# Editing a nanobody against a bacterial transporter

The surface this nanobody covers on its target, a bacterial transporter, consists of β-strands and adjoining loops, where charged side chains mingle with hydrophobic ones. Every structure and outcome here is computed, and no affinity has been measured.

Target: MKKLSFIAAMVMLSVAPAFSAEYREIQDNSFLIEEAYNQEDGVIQHIFTYQHMKGDSSLFTFTQEWPVPKQDHQLSYTIPVERIRGGGQDDTGFGDVAINYRYQAVLKEGIAFAPRFSLILPTGDEKKGLGTGTVGYQVNFPLSVKLAERWVTHYNMGITFTPDSKDAAGAKADTVATNYGASAIFLASKNLNLMLEIVGGTEQAVQGNGVTVDEHSLLVSPGLRYAIDIGKLQIVPGIAFPIGFGPSKGEYGAFAYLSFEHSLF

Starting nanobody: QVQLVESGGGLVQPGGSLRLSCAASGFDFDLYSMYWVRQAPGKGPEWLSHMSRDGDSIKYTDSVKGRFTISRDNAKNTLYLQMNSLKPDDTAVYYCVAGRTFVPTREYWGQGTQVTVSS

The two are predicted to dock like this:
């Protein structure tokens, strides 16, 4: 375990007498793991994320989530802006926009399950490496389970299929990506959640017509989020520190999160 | 400045061996997956081999499997290709290529080194 992850765990243990008797789950998304909670009826959420990884690459996203028409069905879209810096390159632009639909298949006390389907639109410039140049199809299967009084866990497993994905030279191949992971959320007080996430996966890179190469990843990310309630508005800032392990050894970065949740009507 | 500089090419007889090197500078080499690609006259590029950033995952195309060995030395920022049992069909310009996962990346290409297999 990295020193930062160990320090975060020691801080949580060290402040246990200072924890409030009041606590809650801030039902939002985890930072790298999708939680299985659709927006409540009449509630819209705006989510901003920013991730900066070693080697000067940055990803900014904006997501807006809508119950359509009720909590059972959620429509959302995600707009990425990417900056690729490093090795003498500095390209910034929009990536592939996602249109997302999530179905609240299970929502019971202590357990939620909400499969998500997404269309990944070819809005990014593939010649700059900002997109695939074709439509992608993604599913994810978020499961959320309350394991104990102050502990909630979230689990993901997903796959992304991109037919005729293009490299910068125009060569194309079908690619498949997989993702899996979990988050553990400690309910420290009414407004504070402490978070630890583990995310892994496999991506395929196009290496010529009909040819792909698999790349693997594994990240562990300690973080926290804090809820600010102002009338009907909830604001949730958060921060995390993704750290690479195994195939991702040497990767690290910072992740910032900010969401606004309010009544639609 | 990003640079990938291949060396070690030349003229060799069939059945001979060559070792190619690719010296990298201007980026964090140990964050990049590395590739060898060749292009013979009048043909499209052929992706020969891939090596993960840590060297733990290695793949070869069928035409070179068992004859070529990819390796890297992250301390020296250098990629290698040991080519044994060379055939006239291996005649091409050989390029090293660097790529990275997690974030959108641009592949970096060297300028290439000529390998000629002929009696």
């Amino acid at each position: 375990m990295k020193k930062l992850s160990f320090i975060a765990a020691m801080v949580m243990l060290s402040v246990a007498p200072a924890f409030s008797a009041e606590y809650r789950e801030i039902q939002d998304n985890s930072f790298l793991i999708e939680e299985a909670y659709n927006q409540e009826d009449g509630v819209i959420q705006h989510i901003f994320t920013y991730q900066h990884m070693k080697g000067d690459s940055s990803l900014f996203t904006f997501t807006q989530e809508w119950p359509v028409p009720k909590q059972d069905h959620q429509l959302s879209y995600t707009i990425p802006v990417e900056r690729i810096r490093g090795g003498g390159q500095d390209d910034t632009g929009f990536g592939d926009v996602a249109i997302n639909y999530r179905y609240q298949a299970v929502l019971k006390e202590g357990i939620a399950f909400a499969p998500r389907f997404s269309l990944i639109l070819p809005t990014g410039d593939e010649k700059k490496g900002l997109g695939t140049g074709t439509v992608g199809y993604q599913v994810n299967f978020p499961l959320s389970v309350k394991l104990a009084e102050r502990w909630v866990t979230h689990y993901n497993m997903g796959i992304t299929f991109t037919p005729d994905s293009k490299d910068a030279a125009g060569a194309k191949a079908d690619t498949v990506a997989t993702n899996y992971g979990a988050s553990a959320i400690f309910l420290a007080s009414k407004n504070l959640n402490l978070m630890l996430e583990i995310v892994g996966g496999t991506e395929q890179a196009v290496q010529g017509n009909g040819v792909t190469v698999d790349e693997h990843s594994l990240l562990v990310s300690p973080g926290l989020r804090y809820a600010i309630d102002i009338g009907k508005l909830q604001i949730v800032p958060g921060i995390a520190f993704p750290i690479g392990f195994g195939p991702s050894k040497g990767e690290y970065g910072a992740f910032a999160y900010l969401s606004f949740e309010h009544s639609l009507f | 400045q990003v640079q990938l500089v291949e060396s070690g090419g030349g003229l060799v007889q069939p059945g001979g061996s060559l070792r190619l090197s690719c010296a990298a500078s201007g980026f964090d080499f140990d964050l990049y997956s590395m590739y060898w690609v060749r292009q013979a006259p009048g043909k499209g590029p052929e992706w020969l081999s891939h090596m993960s950033r840590d060297g733990d995952s290695i793949k070869y195309t069928d035409s070179v499997k068992g004859r070529f060995t990819i390796s890297r030395d992250n301390a020296k920022n250098t990629l290698y290709l040991q080519m044994n049992s060379l055939k006239p069909d291996d005649t091409a310009v050989y390029y090293c290529v660097a790529g990275r996962t997690f974030v959108p990346t641009r592949e970096y290409w060297g300028q290439g080194t000529q390998v000629t297999v002929s009696s």

Numbering runs sequentially along each chain, without an antibody scheme. Each design is built on the incumbent, the best so far. Initially that is the starting nanobody, which has no reliable pose, so we cannot say what its residues touch.

## S33G+F102S

These edits remove a hydroxyl from the binder's CDR1 and an aromatic ring from CDR3. Compared with the incumbent, the design shows a predicted loss of affinity. Its pose is also uncertain, leaving no contacts to explain why.

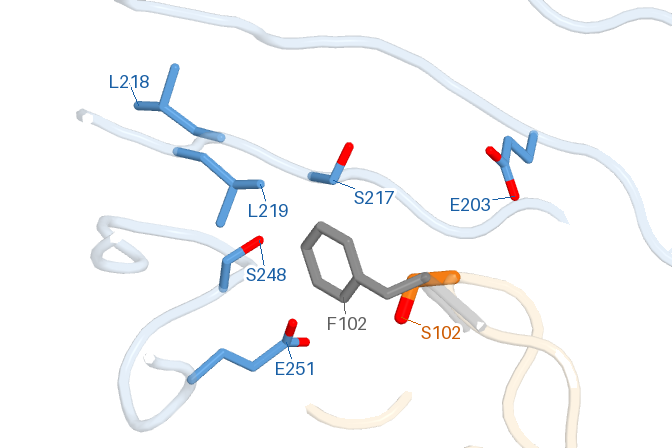
F102S near target L219 and E251, with the old side chain gray, the new one orange and target residues blue. Dashes in these pictures mark polar contacts in a single prediction; the text counts only contacts that most of the models share.

## D28Y+R53F

Aromatic rings replace an acid in CDR1 and a base in CDR2, neither with a known partner. This variant is expected to lose affinity. The added hydrophobic surface brings no definite placement.

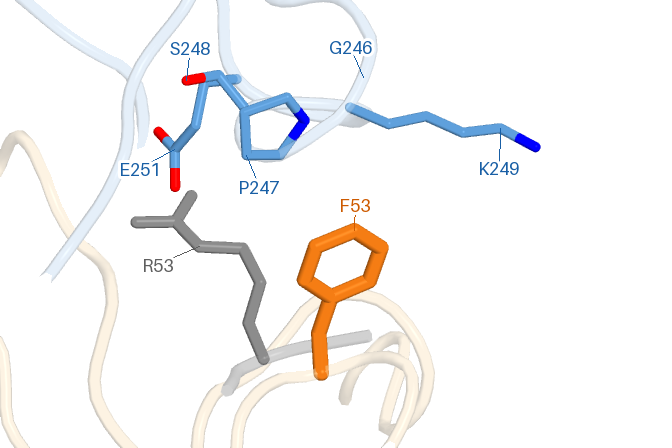
R53F beside target P247, S248 and E251.

## H50N+K59Y+Y108L

In CDR2, histidine becomes a smaller amide and lysine an aromatic, while CDR3 trades tyrosine for leucine. Given these edits, the nanobody is predicted to bind worse. Without a trustworthy pose, I cannot apportion the loss.

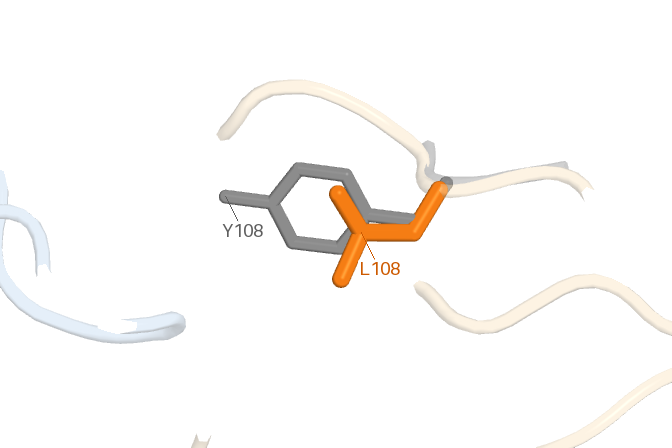
Y108L, with the old binder overlaid on the new pose and no target residue close enough to draw.

## L31T+F102W

CDR1 gets a small polar residue in place of leucine, and the CDR3 phenylalanine grows into tryptophan. The modelled interaction is undermined. Docking stays unresolved, so we cannot tell whether the larger ring is responsible.

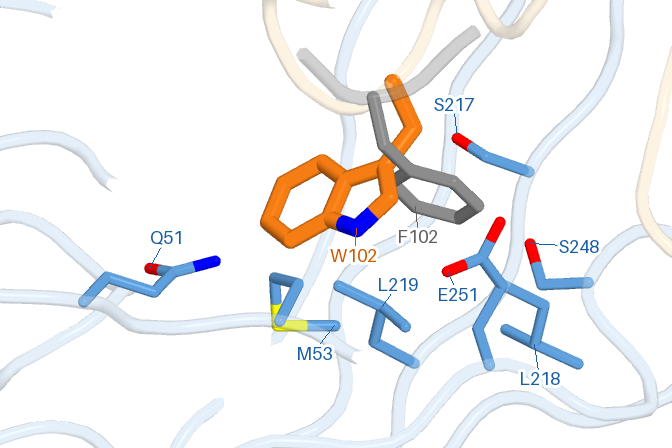
F102W near target M53, L219 and E251.

## L31S+R53G

Serine shortens the same CDR1 leucine, and glycine removes the CDR2 arginine's side chain entirely. The pair reduces predicted binding, with no dependable interface to interpret.

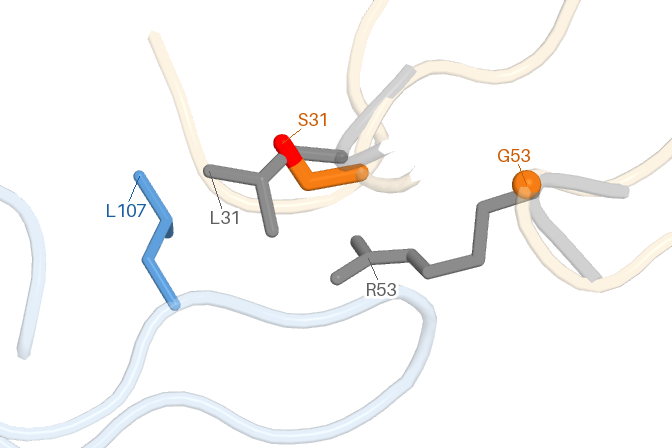
L31S+R53G near target L107, with the old binder overlaid on the new pose.

## R106V

A long, positive CDR3 side chain, its contacts unknown, becomes short and hydrophobic. Against the incumbent, computed affinity falls. The loss belongs to this edit alone, but the uncertain pose offers no mechanism.

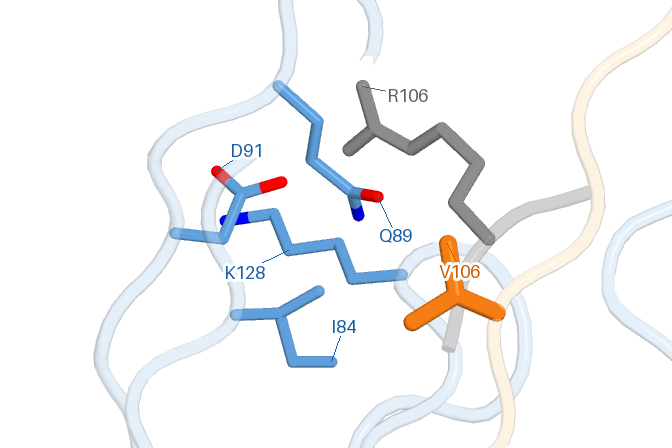
R106V near target I84, Q89 and D91.

## G26Q+S33N+R53T

Amides enter CDR1, one at a flexible glycine, and threonine replaces the CDR2 arginine. The variant is predicted to lose affinity. These potential hydrogen bonders find no partners we can trust.

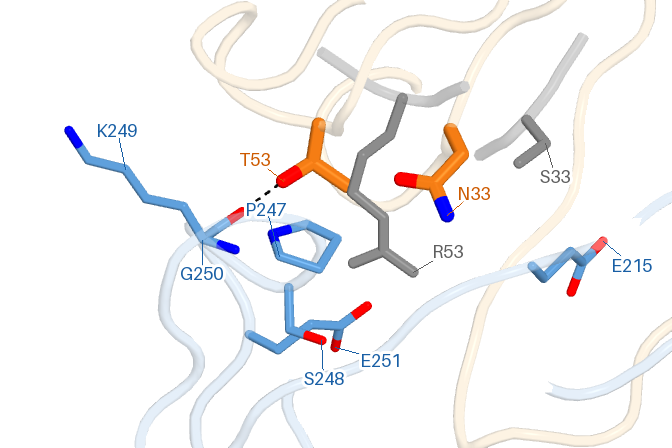
R53T and S33N with target E215, S248 and E251.

## G26R+R100S+Y108I

CDR1 gains an arginine, while CDR3 gives up an arginine and an aromatic ring. With these edits the nanobody is expected to bind less well. Its position on the target remains unsettled.

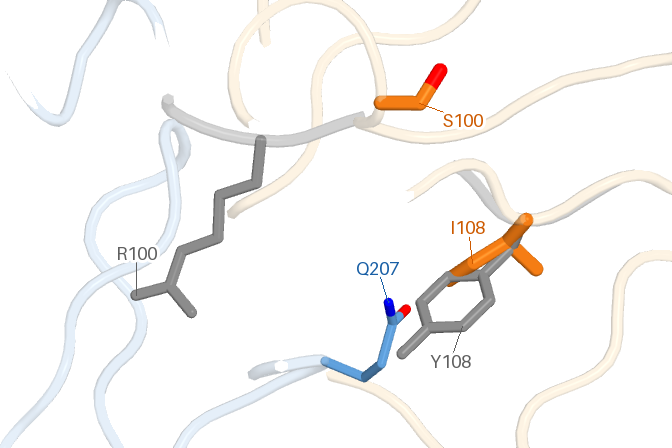
Y108I and R100S with target Q207, the old binder overlaid on the new pose.

## R53Y+T101Y

Tyrosines, which can both pack and hydrogen-bond, replace the CDR2 arginine and a CDR3 threonine. The predicted interaction weakens, and again no credible pose explains it.

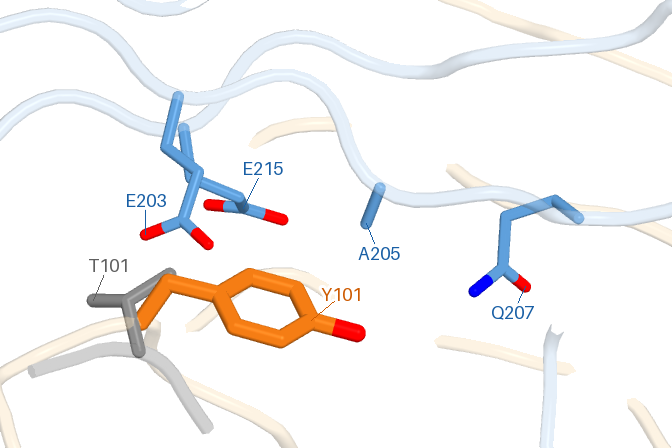
T101Y near target E203, A205 and E215.

## P104V

Replacing this CDR3 proline, which has no assignable contacts, frees the backbone while keeping a small hydrophobic side chain. The edit reduces modelled binding, and the pose stays ambiguous. The starting nanobody is still the incumbent.

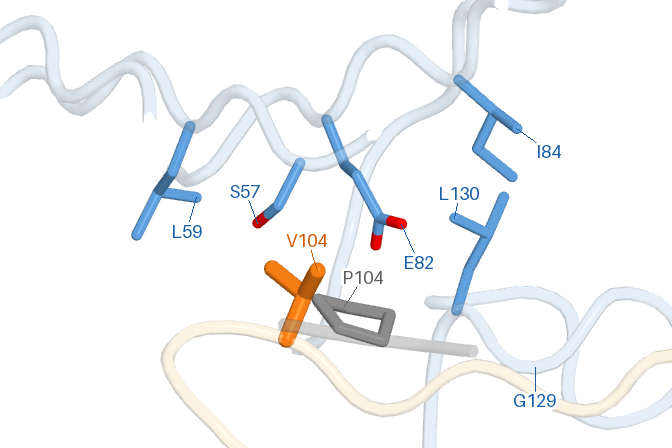
P104V near target S57, L59 and E82.

## F102L+P104V+T105H

The same valine now comes with two CDR3 neighbors, leucine for phenylalanine and histidine for threonine; none of the old residues has a defined partner. The design shows a large predicted gain in affinity and becomes the incumbent.

We now have a pose to read. Binder L102 lies against target L219 and E251, V104 rests on target S57 and E82, and H105 only grazes target I84. Compact aliphatic side chains plausibly fit this strand surface well. Yet P104V alone lost ground, so any benefit from valine seems to depend on its neighbors, and no single edit earns the credit.

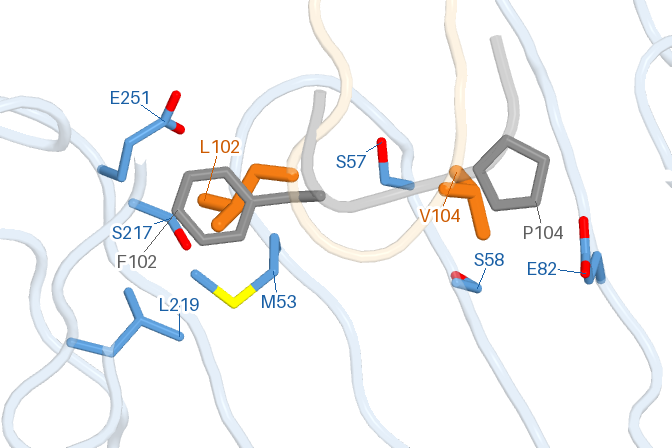
F102L and P104V with target S57, E82, L219 and E251.

## D28L+L31Y+K59L

In the incumbent's CDR1, D28 forms a salt bridge with target K54, and L31 packs against target G250 and E251. In CDR2, K59 hydrogen-bonds to the backbone of target T212. The variant is expected to lose much of its affinity, and the incumbent stays.

The pose becomes unreliable again. Leucine can make neither polar interaction, and tyrosine may crowd the target's loop, but these effects cannot be separated.

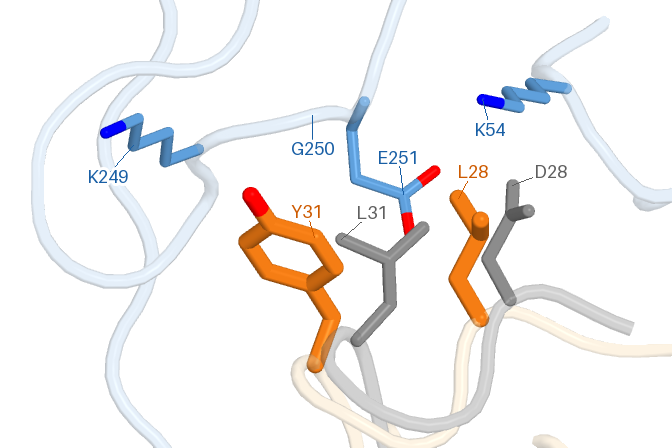
L31Y and D28L beside target K54, G250 and E251.

## G99L+R106H

In CDR3, G99 has no persistent contact, whereas R106 hydrogen-bonds to the backbone of target G55 and R85 and leans on I84. With both edits the nanobody is predicted to bind better, and they are carried forward.

Binder L99 reaches target A205 and E215. H106 keeps the I84 contact and both packs against and hydrogen-bonds to target S57. Elsewhere, binder W47 meets target V211 and binder R53 packs on target E251, while K59 loses its backbone bond. Leucine may fill unused space, and histidine retains a polar group that valine lacked at 106, though neither edit is isolated here.

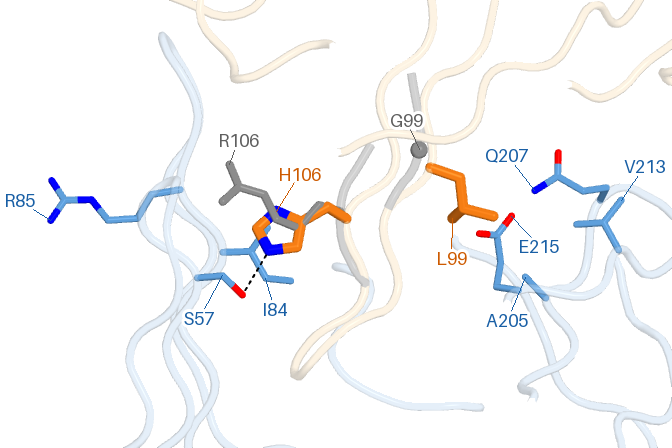
R106H and G99L with target S57, I84, A205 and E215.

## R53V+L102R

In CDR2, R53 salt-bridges to target E251, packs against it and S248, and hydrogen-bonds to the P247 backbone. In CDR3, L102 sits on target L219 and E251. The modelled interaction is severely undermined, so both edits are dropped.

No dependable pose survives. Valine cannot reproduce arginine's polar network, and a charge at 102 probably suits target L219 poorly despite the nearby glutamate. Either edit could account for the loss.

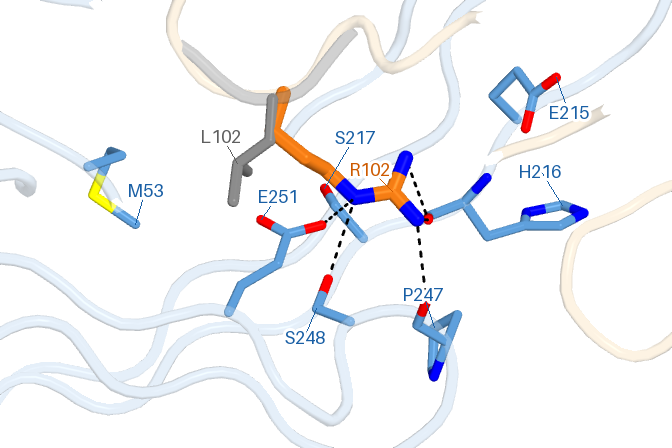
L102R near target M53, E215 and E251.

## E107R

Binder E107, in CDR3, sits close to target D167, acid against acid. Reversing its charge boosts predicted binding, and the edit is kept.

R107 hydrogen-bonds to the backbone of target V206. Binder H50 now packs against and hydrogen-bonds to target Q207, while R53 loses its packing on target E251 and L99 its packing on target E215. The gain probably reflects relieved repulsion and the new hydrogen bonds; no salt bridge to D167 appears.

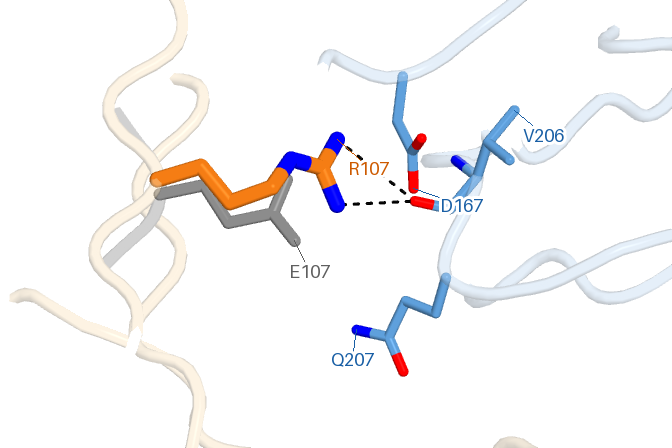
E107R with target D167, V206 and Q207.

## The resulting nanobody

The best design carries G99L+F102L+P104V+T105H+R106H+E107R, all in CDR3. It has a confidently modelled interface and is predicted to bind far better than the start.

Final nanobody: QVQLVESGGGLVQPGGSLRLSCAASGFDFDLYSMYWVRQAPGKGPEWLSHMSRDGDSIKYTDSVKGRFTISRDNAKNTLYLQMNSLKPDDTAVYYCVALRTLVVHHRYWGQGTQVTVSS

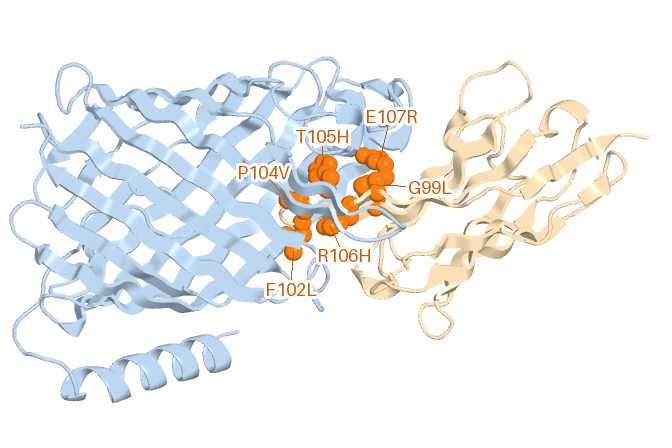
The whole final complex, target pale blue and binder pale orange, with side chains that differ from the start as orange spheres.

## What this target wants

The predictions favor a compact hydrophobic run in CDR3: binder L102, V103 and V104 cover target L219, M53 and L59. Polar residues follow, with binder H105 now hydrogen-bonding to target E203, H106 resting on target S57 and I84, and R107 and Y108 bonding to the target's backbone. L99 arrived in a favored pair but keeps no steady contact in the final model.

Around that core, the models favor arginines at binder 53 and 100, both salt-bridged to target E251, with binder L31 packed alongside. Binder Y35, W47 and H50 gather around target Q207, binder S33 hydrogen-bonds to target E215, and K59 again reaches the target's T212 backbone.

The clearest thing to avoid is an acid at binder 107, near target D167. Every design replacing binder R53 or L31, or putting serine, tryptophan or arginine at 102, also fares worse in prediction. Those edits always came with others, and often without a reliable starting pose, so treat them as cautions.